Client: A phenylalanine near the C-terminus stands out in this site, at the end of a largely hydrophobic helical stretch. The target is a carrier domain-containing protein from an unclassified Richelia.

Target sequence: MFHLDKNKKSQYNNQLNSFSRYSRPSLSNSYAAPTNDLEKQITEIWQEVLGIAEIGIYDNFYELGGDSLSATRLVSRLRTKFPVDLPLRELLSEAMIPAKQAEMLEQILLSKIEELSEEEVAVLLFSSDQNN

Starting minibinder: QEDEAEELFEKAFNEMKEIFKELTEDENSKLADAFMDKIRKVGKREFRELSKTEGEEEAEEILIEAGENAFDLYKRLLNSQ

In silico complex, binder last:
């Protein structure tokens, strides 16, 4: 039976989920939109963890209503999303702000790019179809 | 000799880079810039070898067409999921 059309609608419409989120509260800082792909992905994770529709890159996690439990969920989701060892103590000891998290991730990913071997890159760019 | 080969590489690499930029949509990223610097080093070496074995016109085409492979590699580096 269909009932609870609520369950069927949530399977069809993830957008209803975003409409149930709270509006961004008044903060000490102005809203600043994400400026790159890392910042977009990080603010999306913050929206999921905090239930807030719009997150600026300079927003403070605890000023938005985050607490120790939601901070743990945030770190767990960041580690699942990005293929890096995030330093938990540095994340929690510095301001919990999306722009700073993006800077930290960027530095780690830059190191990963520098570690790529030139031979591996050559194969992947100019690969043959012979079961590479 | 060296000046002509360098000019051909630079022309082909810039065309490949335009393909990469169009696909990534993240043009102001330090990550994209660092990735393209790595690709440039490898591409210059491979262009020289391809020019010797396949000729310069074929080497240019192969390098330009690698832009989609560069985009695929870049996306895999950013997202493990």

How do they meet?

Consultant: Every structure and binding outcome here is a computational prediction, computed rather than measured. That phenylalanine, the target's F126, lies against binder helices 2 and 3, as does the neighboring L125. Helix 2 also runs past the target's L110, I113 and acidic E118. Each step mutates the parent, the best binder so far.

Client: What about K to R at position 30, K to N at 38, E to D at 46 and L to M at 73?

Consultant: The modelled interaction gets weaker. In helix 2, the binder's K38 hydrogen-bonds to the target backbone at E114 and L116. The shorter N38 only rests against I113, and D46 loses the target's A122. Those losses may outweigh a new salt bridge from R30 to the target's E106 and broader contact by M73.

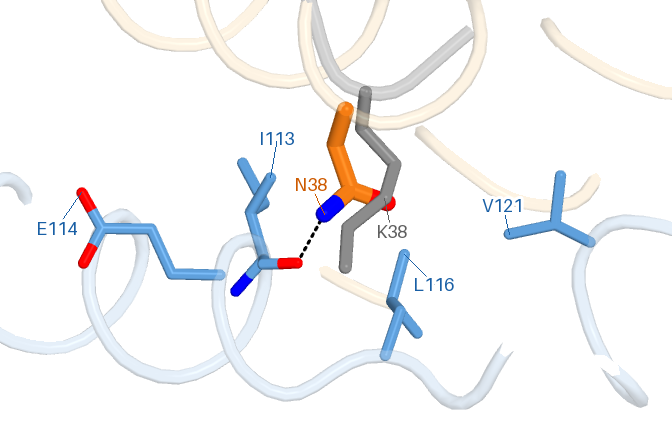
K to N at position 38, with the old side chain gray, the new one orange, and target I113, E114, L116 and V121 blue. Dashes in these pictures mark polar contacts in a single prediction; the text follows the consensus of the predictions, so the two can differ.

Client: And K to E at position 41, V to A at 42, A to G at 66 and L to F at 73?

Consultant: Predicted binding is unchanged, so the parent stays. A42 gives up the target's A122 and G66 loses its snug fit against L125 and F126, while the larger F73 adds L116, perhaps compensating. Position 41 only grazes the target's E118 with either charge.

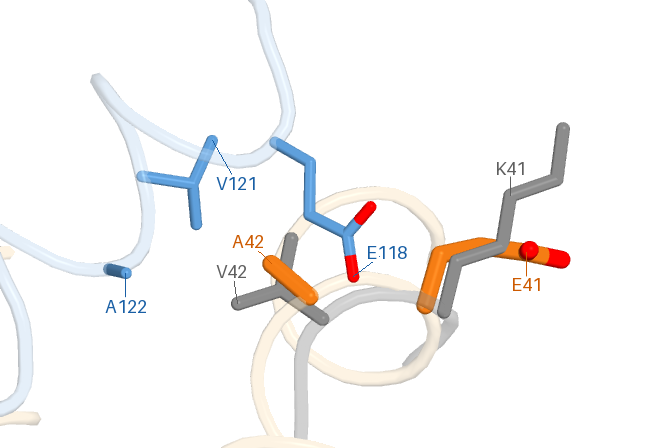
V to A at position 42 and K to E at 41, beside target E118, V121 and A122.

Client: Suppose we take K to M at position 30, F to H at 35, K to R at 38 and A to L at 70?

Consultant: That set is strongly disfavored by the calculation. R38 keeps the backbone hydrogen bonds but loses lysine's close packing. H35 and L70 gain the target's L110 and L125, yet the binder's L31 loses the target's L38, E106 and L109. Helix 2 may sit differently, though no single mutation can be blamed.

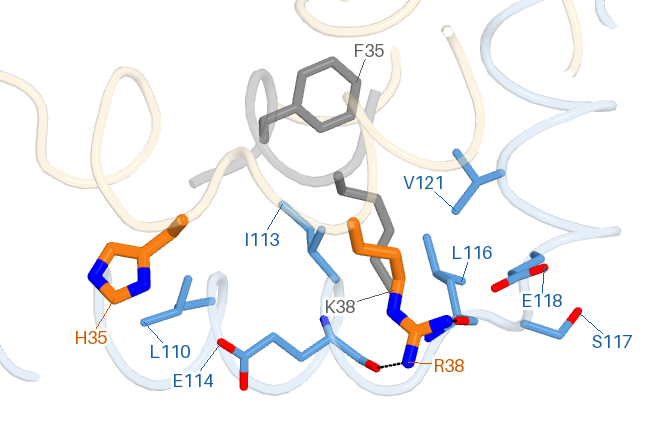
K to R at position 38 and F to H at 35, near target L110, I113, E114 and L116.

Client: What of D to N at position 26, F to Y at 71 and R to K at 76?

Consultant: The modelled interface holds level. These conservative swaps, in a loop and helix 3, involve side chains with little or no target contact before or after.

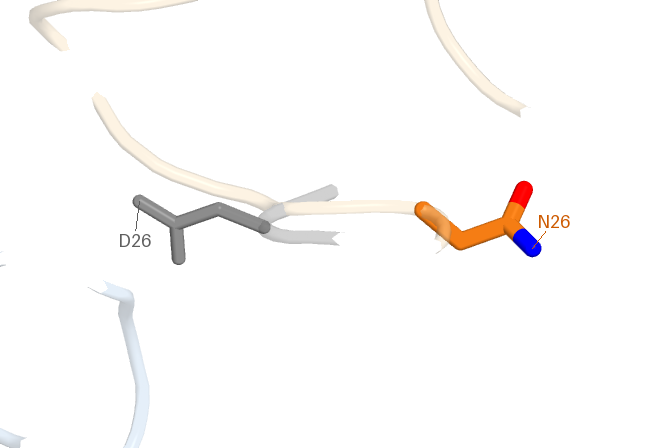
D to N at position 26, with the old binder overlaid on the new pose and no target residue near enough to draw.

Client: L to V at position 77 alone, in helix 3?

Consultant: Predicted binding stays about the same. Valine still lies against the target's L116, and its backbone gains a hydrogen bond to K112. A smaller aliphatic side chain apparently suffices, but the parent keeps leucine.

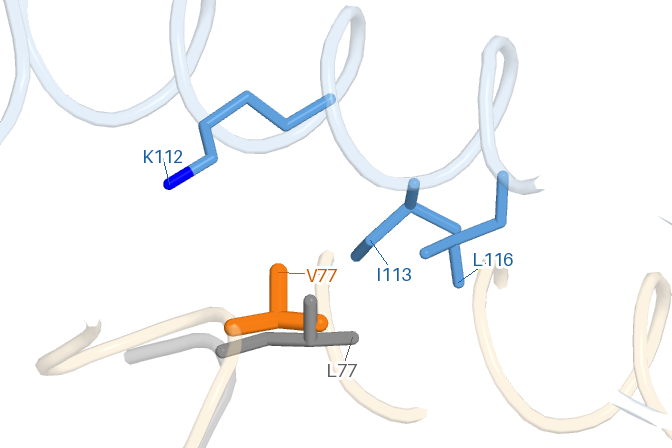
L to V at position 77, beside target K112, I113 and L116.

Client: How about L to A at position 31, K to F at 41 and L to I at 73?

Consultant: The calculation has no preference. A31 retains the target's L109 and L110 but loses its L38 and I113. Meanwhile F41 leans on the target's E118 and I73 adds L125, which may offset the trimming.

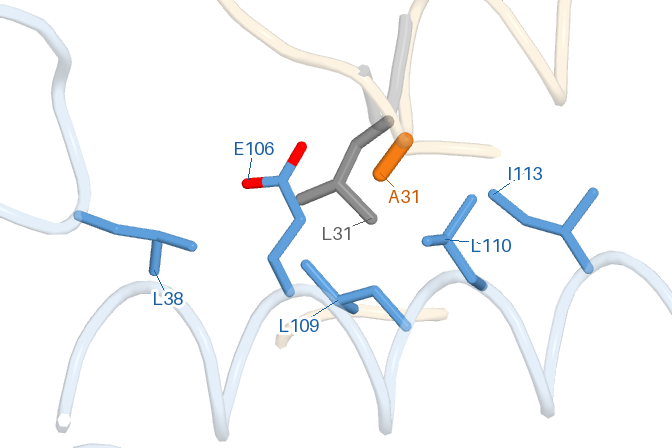
L to A at position 31, facing target L38, E106, L109, L110 and I113.

Client: Next, D to N at position 26, E to P at 27, I to V at 39 and N to H at 79?

Consultant: The modelled interface improves, and this becomes the parent. H79, late in helix 3, hydrogen-bonds to the target's Q41, which asparagine only brushes. N26 settles against the target's D37, plausibly easier without a negative charge, though that swap brings no gain in its earlier combination. V39 keeps the target's L125, and P27 makes no lasting contact. The credit belongs to the group.

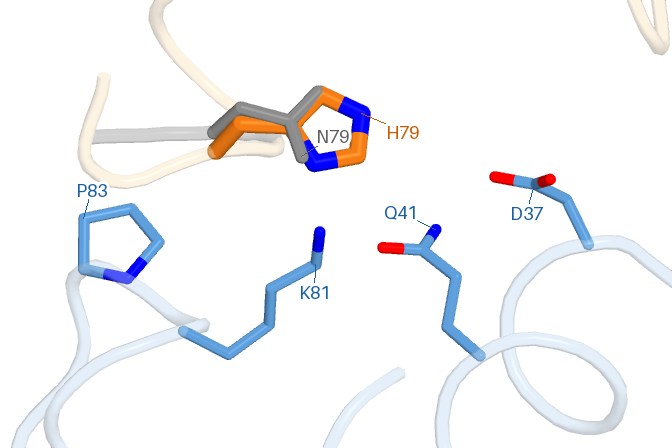
N to H at position 79, near target D37, Q41, K81 and P83.

Client: From there, L to M at position 31, N to D at 69 and R to K at 76?

Consultant: Predicted binding is reduced. The binder's N69 hydrogen-bonds to the backbone of the target's L125, and D69 loses that bond, possibly because aspartate lacks the amide donor. M31 also loses the target's I113, while K76 stays clear of the interface.

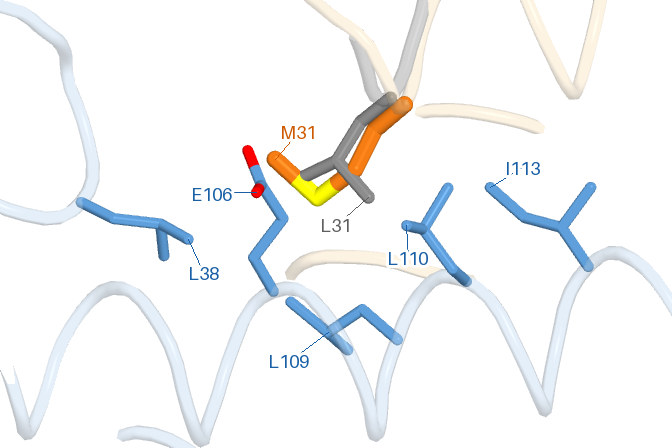
L to M at position 31, among target L38, E106, L109, L110 and I113.

Client: What does L to E at position 73 do by itself?

Consultant: It leaves the modelled interaction about as strong, and is not kept. Glutamate loses the target's L125 but still lies along L124. This helix 3 position may be exposed enough for a charged tip to reach water.

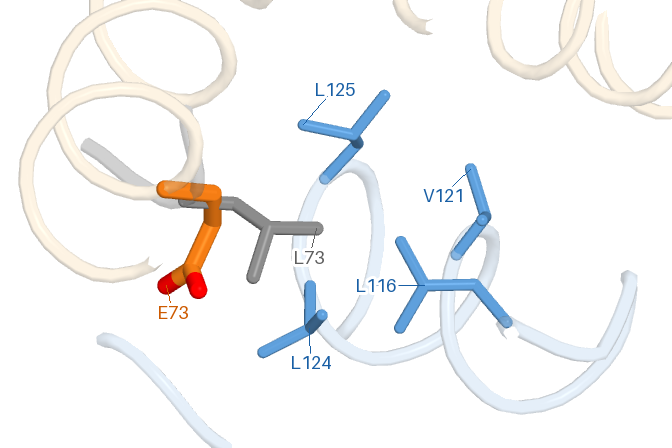
L to E at position 73, near target L116, V121, L124 and L125.

Client: And E to D at position 46, I to S at 62 and L to R at 63?

Consultant: The modelled interface deteriorates. All three original side chains surround the target's F126. S62 and R63 let go of it, while D46 keeps it but loses A122. Removing hydrophobic cover from the aromatic ring is the likely cost.

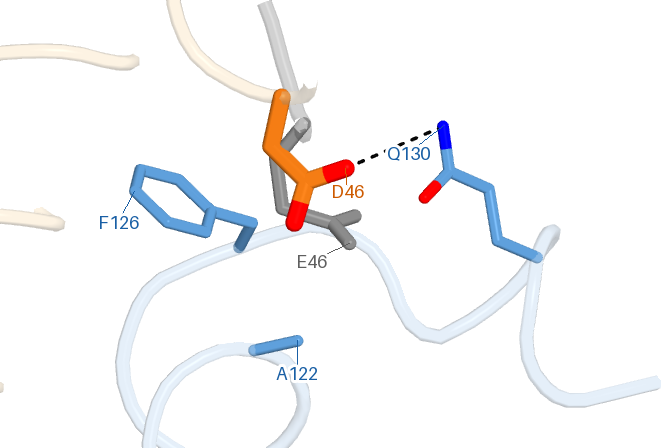
E to D at position 46, beside target A122 and F126.

Client: Consider N to W at position 26, A to L at 34, E to D at 46 and L to H at 78.

Consultant: Predicted binding is greatly reduced. The binder cannot be placed reliably, so its new contacts are unknown. In the parent, N26 meets the target's D37, A34 lies near L110 and I113, and L78 rests on L109. Extra bulk or polarity there could be disruptive, but that is conjecture.

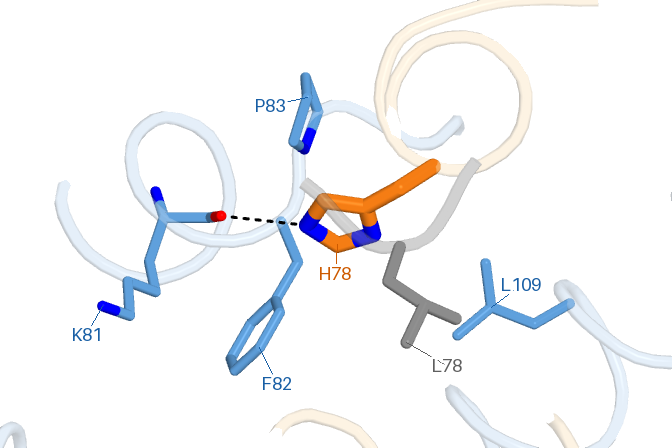
L to H at position 78, with target K81, F82, P83 and L109.

Client: What about K to F at position 30, K to R at 41, V to A at 42 and N to F at 69?

Consultant: The calculation disfavors them. F30 forfeits the salt bridge this parent's K30 makes with the target's E106, and F69 loses the hydrogen bond to the L125 backbone. A42 no longer reaches A122 or F126, while R41 preserves the bridge to E118. Aromatic bulk seems a poor substitute for those polar links.

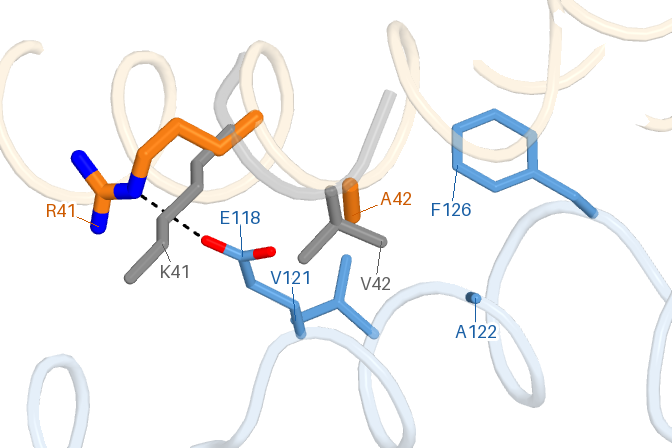
V to A at position 42 and K to R at 41, near target E118, V121, A122 and F126.

Client: And K to F at position 30, with F to M at 35 and K to L at 38?

Consultant: Here the modelled interaction gets weaker. M35 keeps the target's I113, but the salt bridge to E106 disappears again. The binder's L38 contacts the target's L116 and V121, yet has no amino group to bond with the backbone carbonyls, a probable cost.

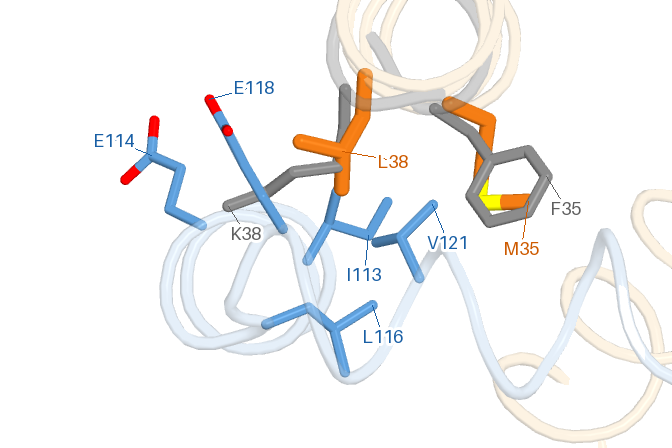
K to L at position 38 and F to M at 35, beside target I113, E114, L116 and V121.

Client: Just F to L at position 35, in helix 2?

Consultant: Predicted binding is improved, giving a new parent. Leucine makes less contact with the target's I113 than phenylalanine, so local contacts do not explain the gain. The binder's N26 and N28 form hydrogen bonds around the target's T35 and D37, but these also appear in steps that bring no benefit.

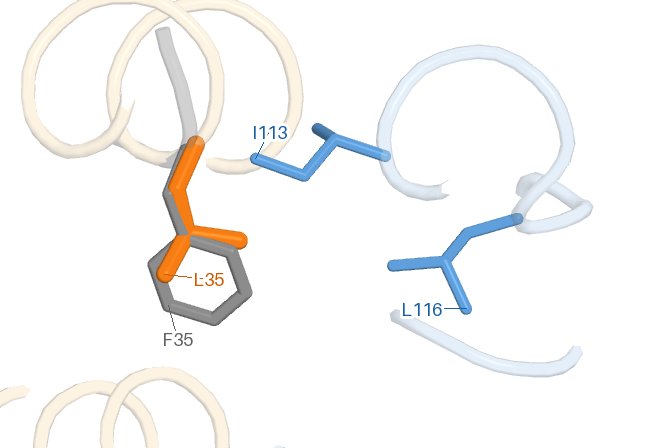
F to L at position 35, beside target I113 and L116.

Client: Then L back to F at position 35, K to M at 38 and L to D at 73?

Consultant: The modelled interface deteriorates sharply. M38 keeps hydrophobic contact but loses lysine's hydrogen bonds to the target backbone at I113, E114 and L116. F35 undoes a favored mutation while scarcely meeting I113, and D73 puts a charge against the target's L124. Glutamate is tolerated there, so charge alone is a doubtful explanation.

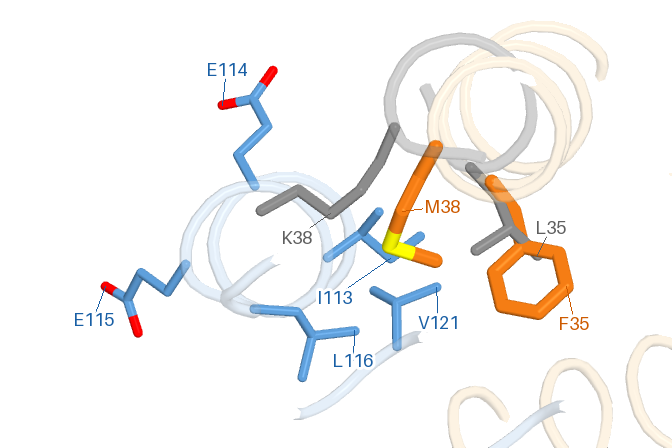
K to M at position 38 and L to F at 35, near target I113, E114, L116 and V121.

Client: What follows from K to R at position 41, G to S at 43 and S to G at 80?

Consultant: This combination is favored by the calculation and carried forward. R41 maintains the salt bridge to the target's E118, S43 only skims L125 and F126, and G80 loosens contact with K81 and P83. The binder's L73 and L77 gain contact with the target's L116, and H79 regains its bond to Q41. Glycine might let the tail settle better, but no mutation is isolated.

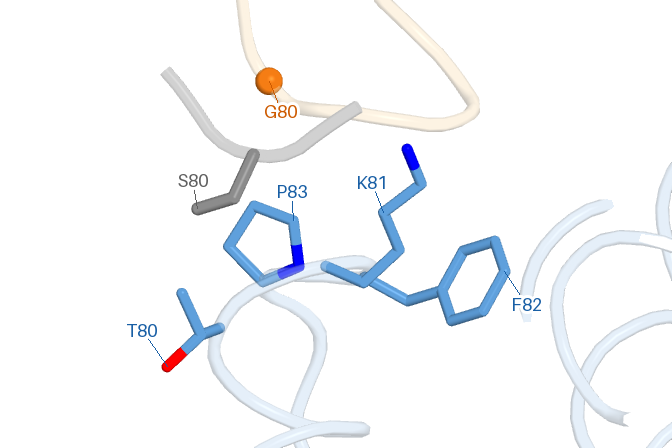
S to G at position 80, near target T80, K81, F82 and P83.

Client: And L to H at position 77?

Consultant: The modelled interaction gets much weaker. Histidine loses leucine's fit against the target's I113 and L116, along with the backbone hydrogen bond to K112. The binder's neighboring L78 and H79 lose contacts too. Since valine is tolerated, this spot probably needs an aliphatic side chain rather than a polar ring.

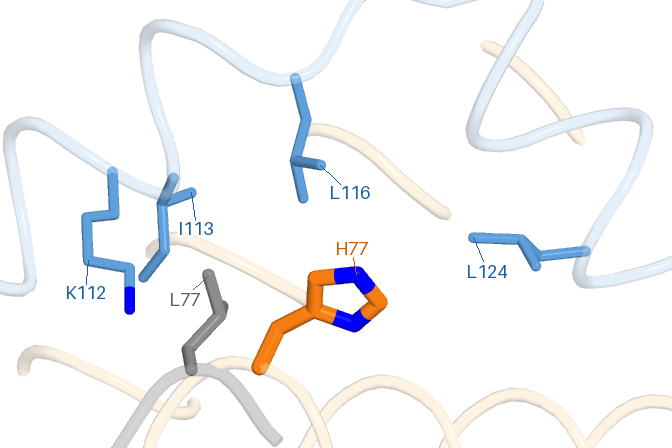
L to H at position 77, beside target K112, I113 and L116.

Client: Which design comes out best?

Consultant: The one from step 16, with a confidently modelled interface and predicted binding far better than the start. It carries N26, P27, L35, V39, R41, S43, H79 and G80.

Its sequence: QEDEAEELFEKAFNEMKEIFKELTENPNSKLADALMDKVRRVSKREFRELSKTEGEEEAEEILIEAGENAFDLYKRLLHGQ

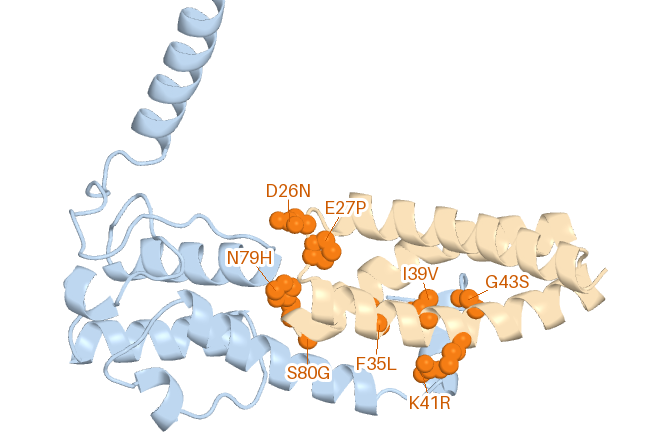
The final complex, with the target pale blue, the binder pale orange and side chains differing from the start as orange spheres.

Client: So what does this target want from a binder?

Consultant: The predictions favor hydrophobic cover with well-placed polar links. The binder's I62, L63 and A66 cover the target's F126, V42 meets V121 and A122, and L31, L77 and L78 line the patch running from L109 to L116. Leucine is favored over phenylalanine at binder position 35, while 73 is permissive.

On the polar side, they favor binder K38 and N69 bonding to the target backbone, K30 facing E106, R41 and R45 facing E118, and H79 reaching Q41.

The clearest thing to avoid is histidine at binder position 77. Replacing K38 or N69, shortening E46, and making 62 and 63 polar are also disfavored, though only ever alongside other mutations.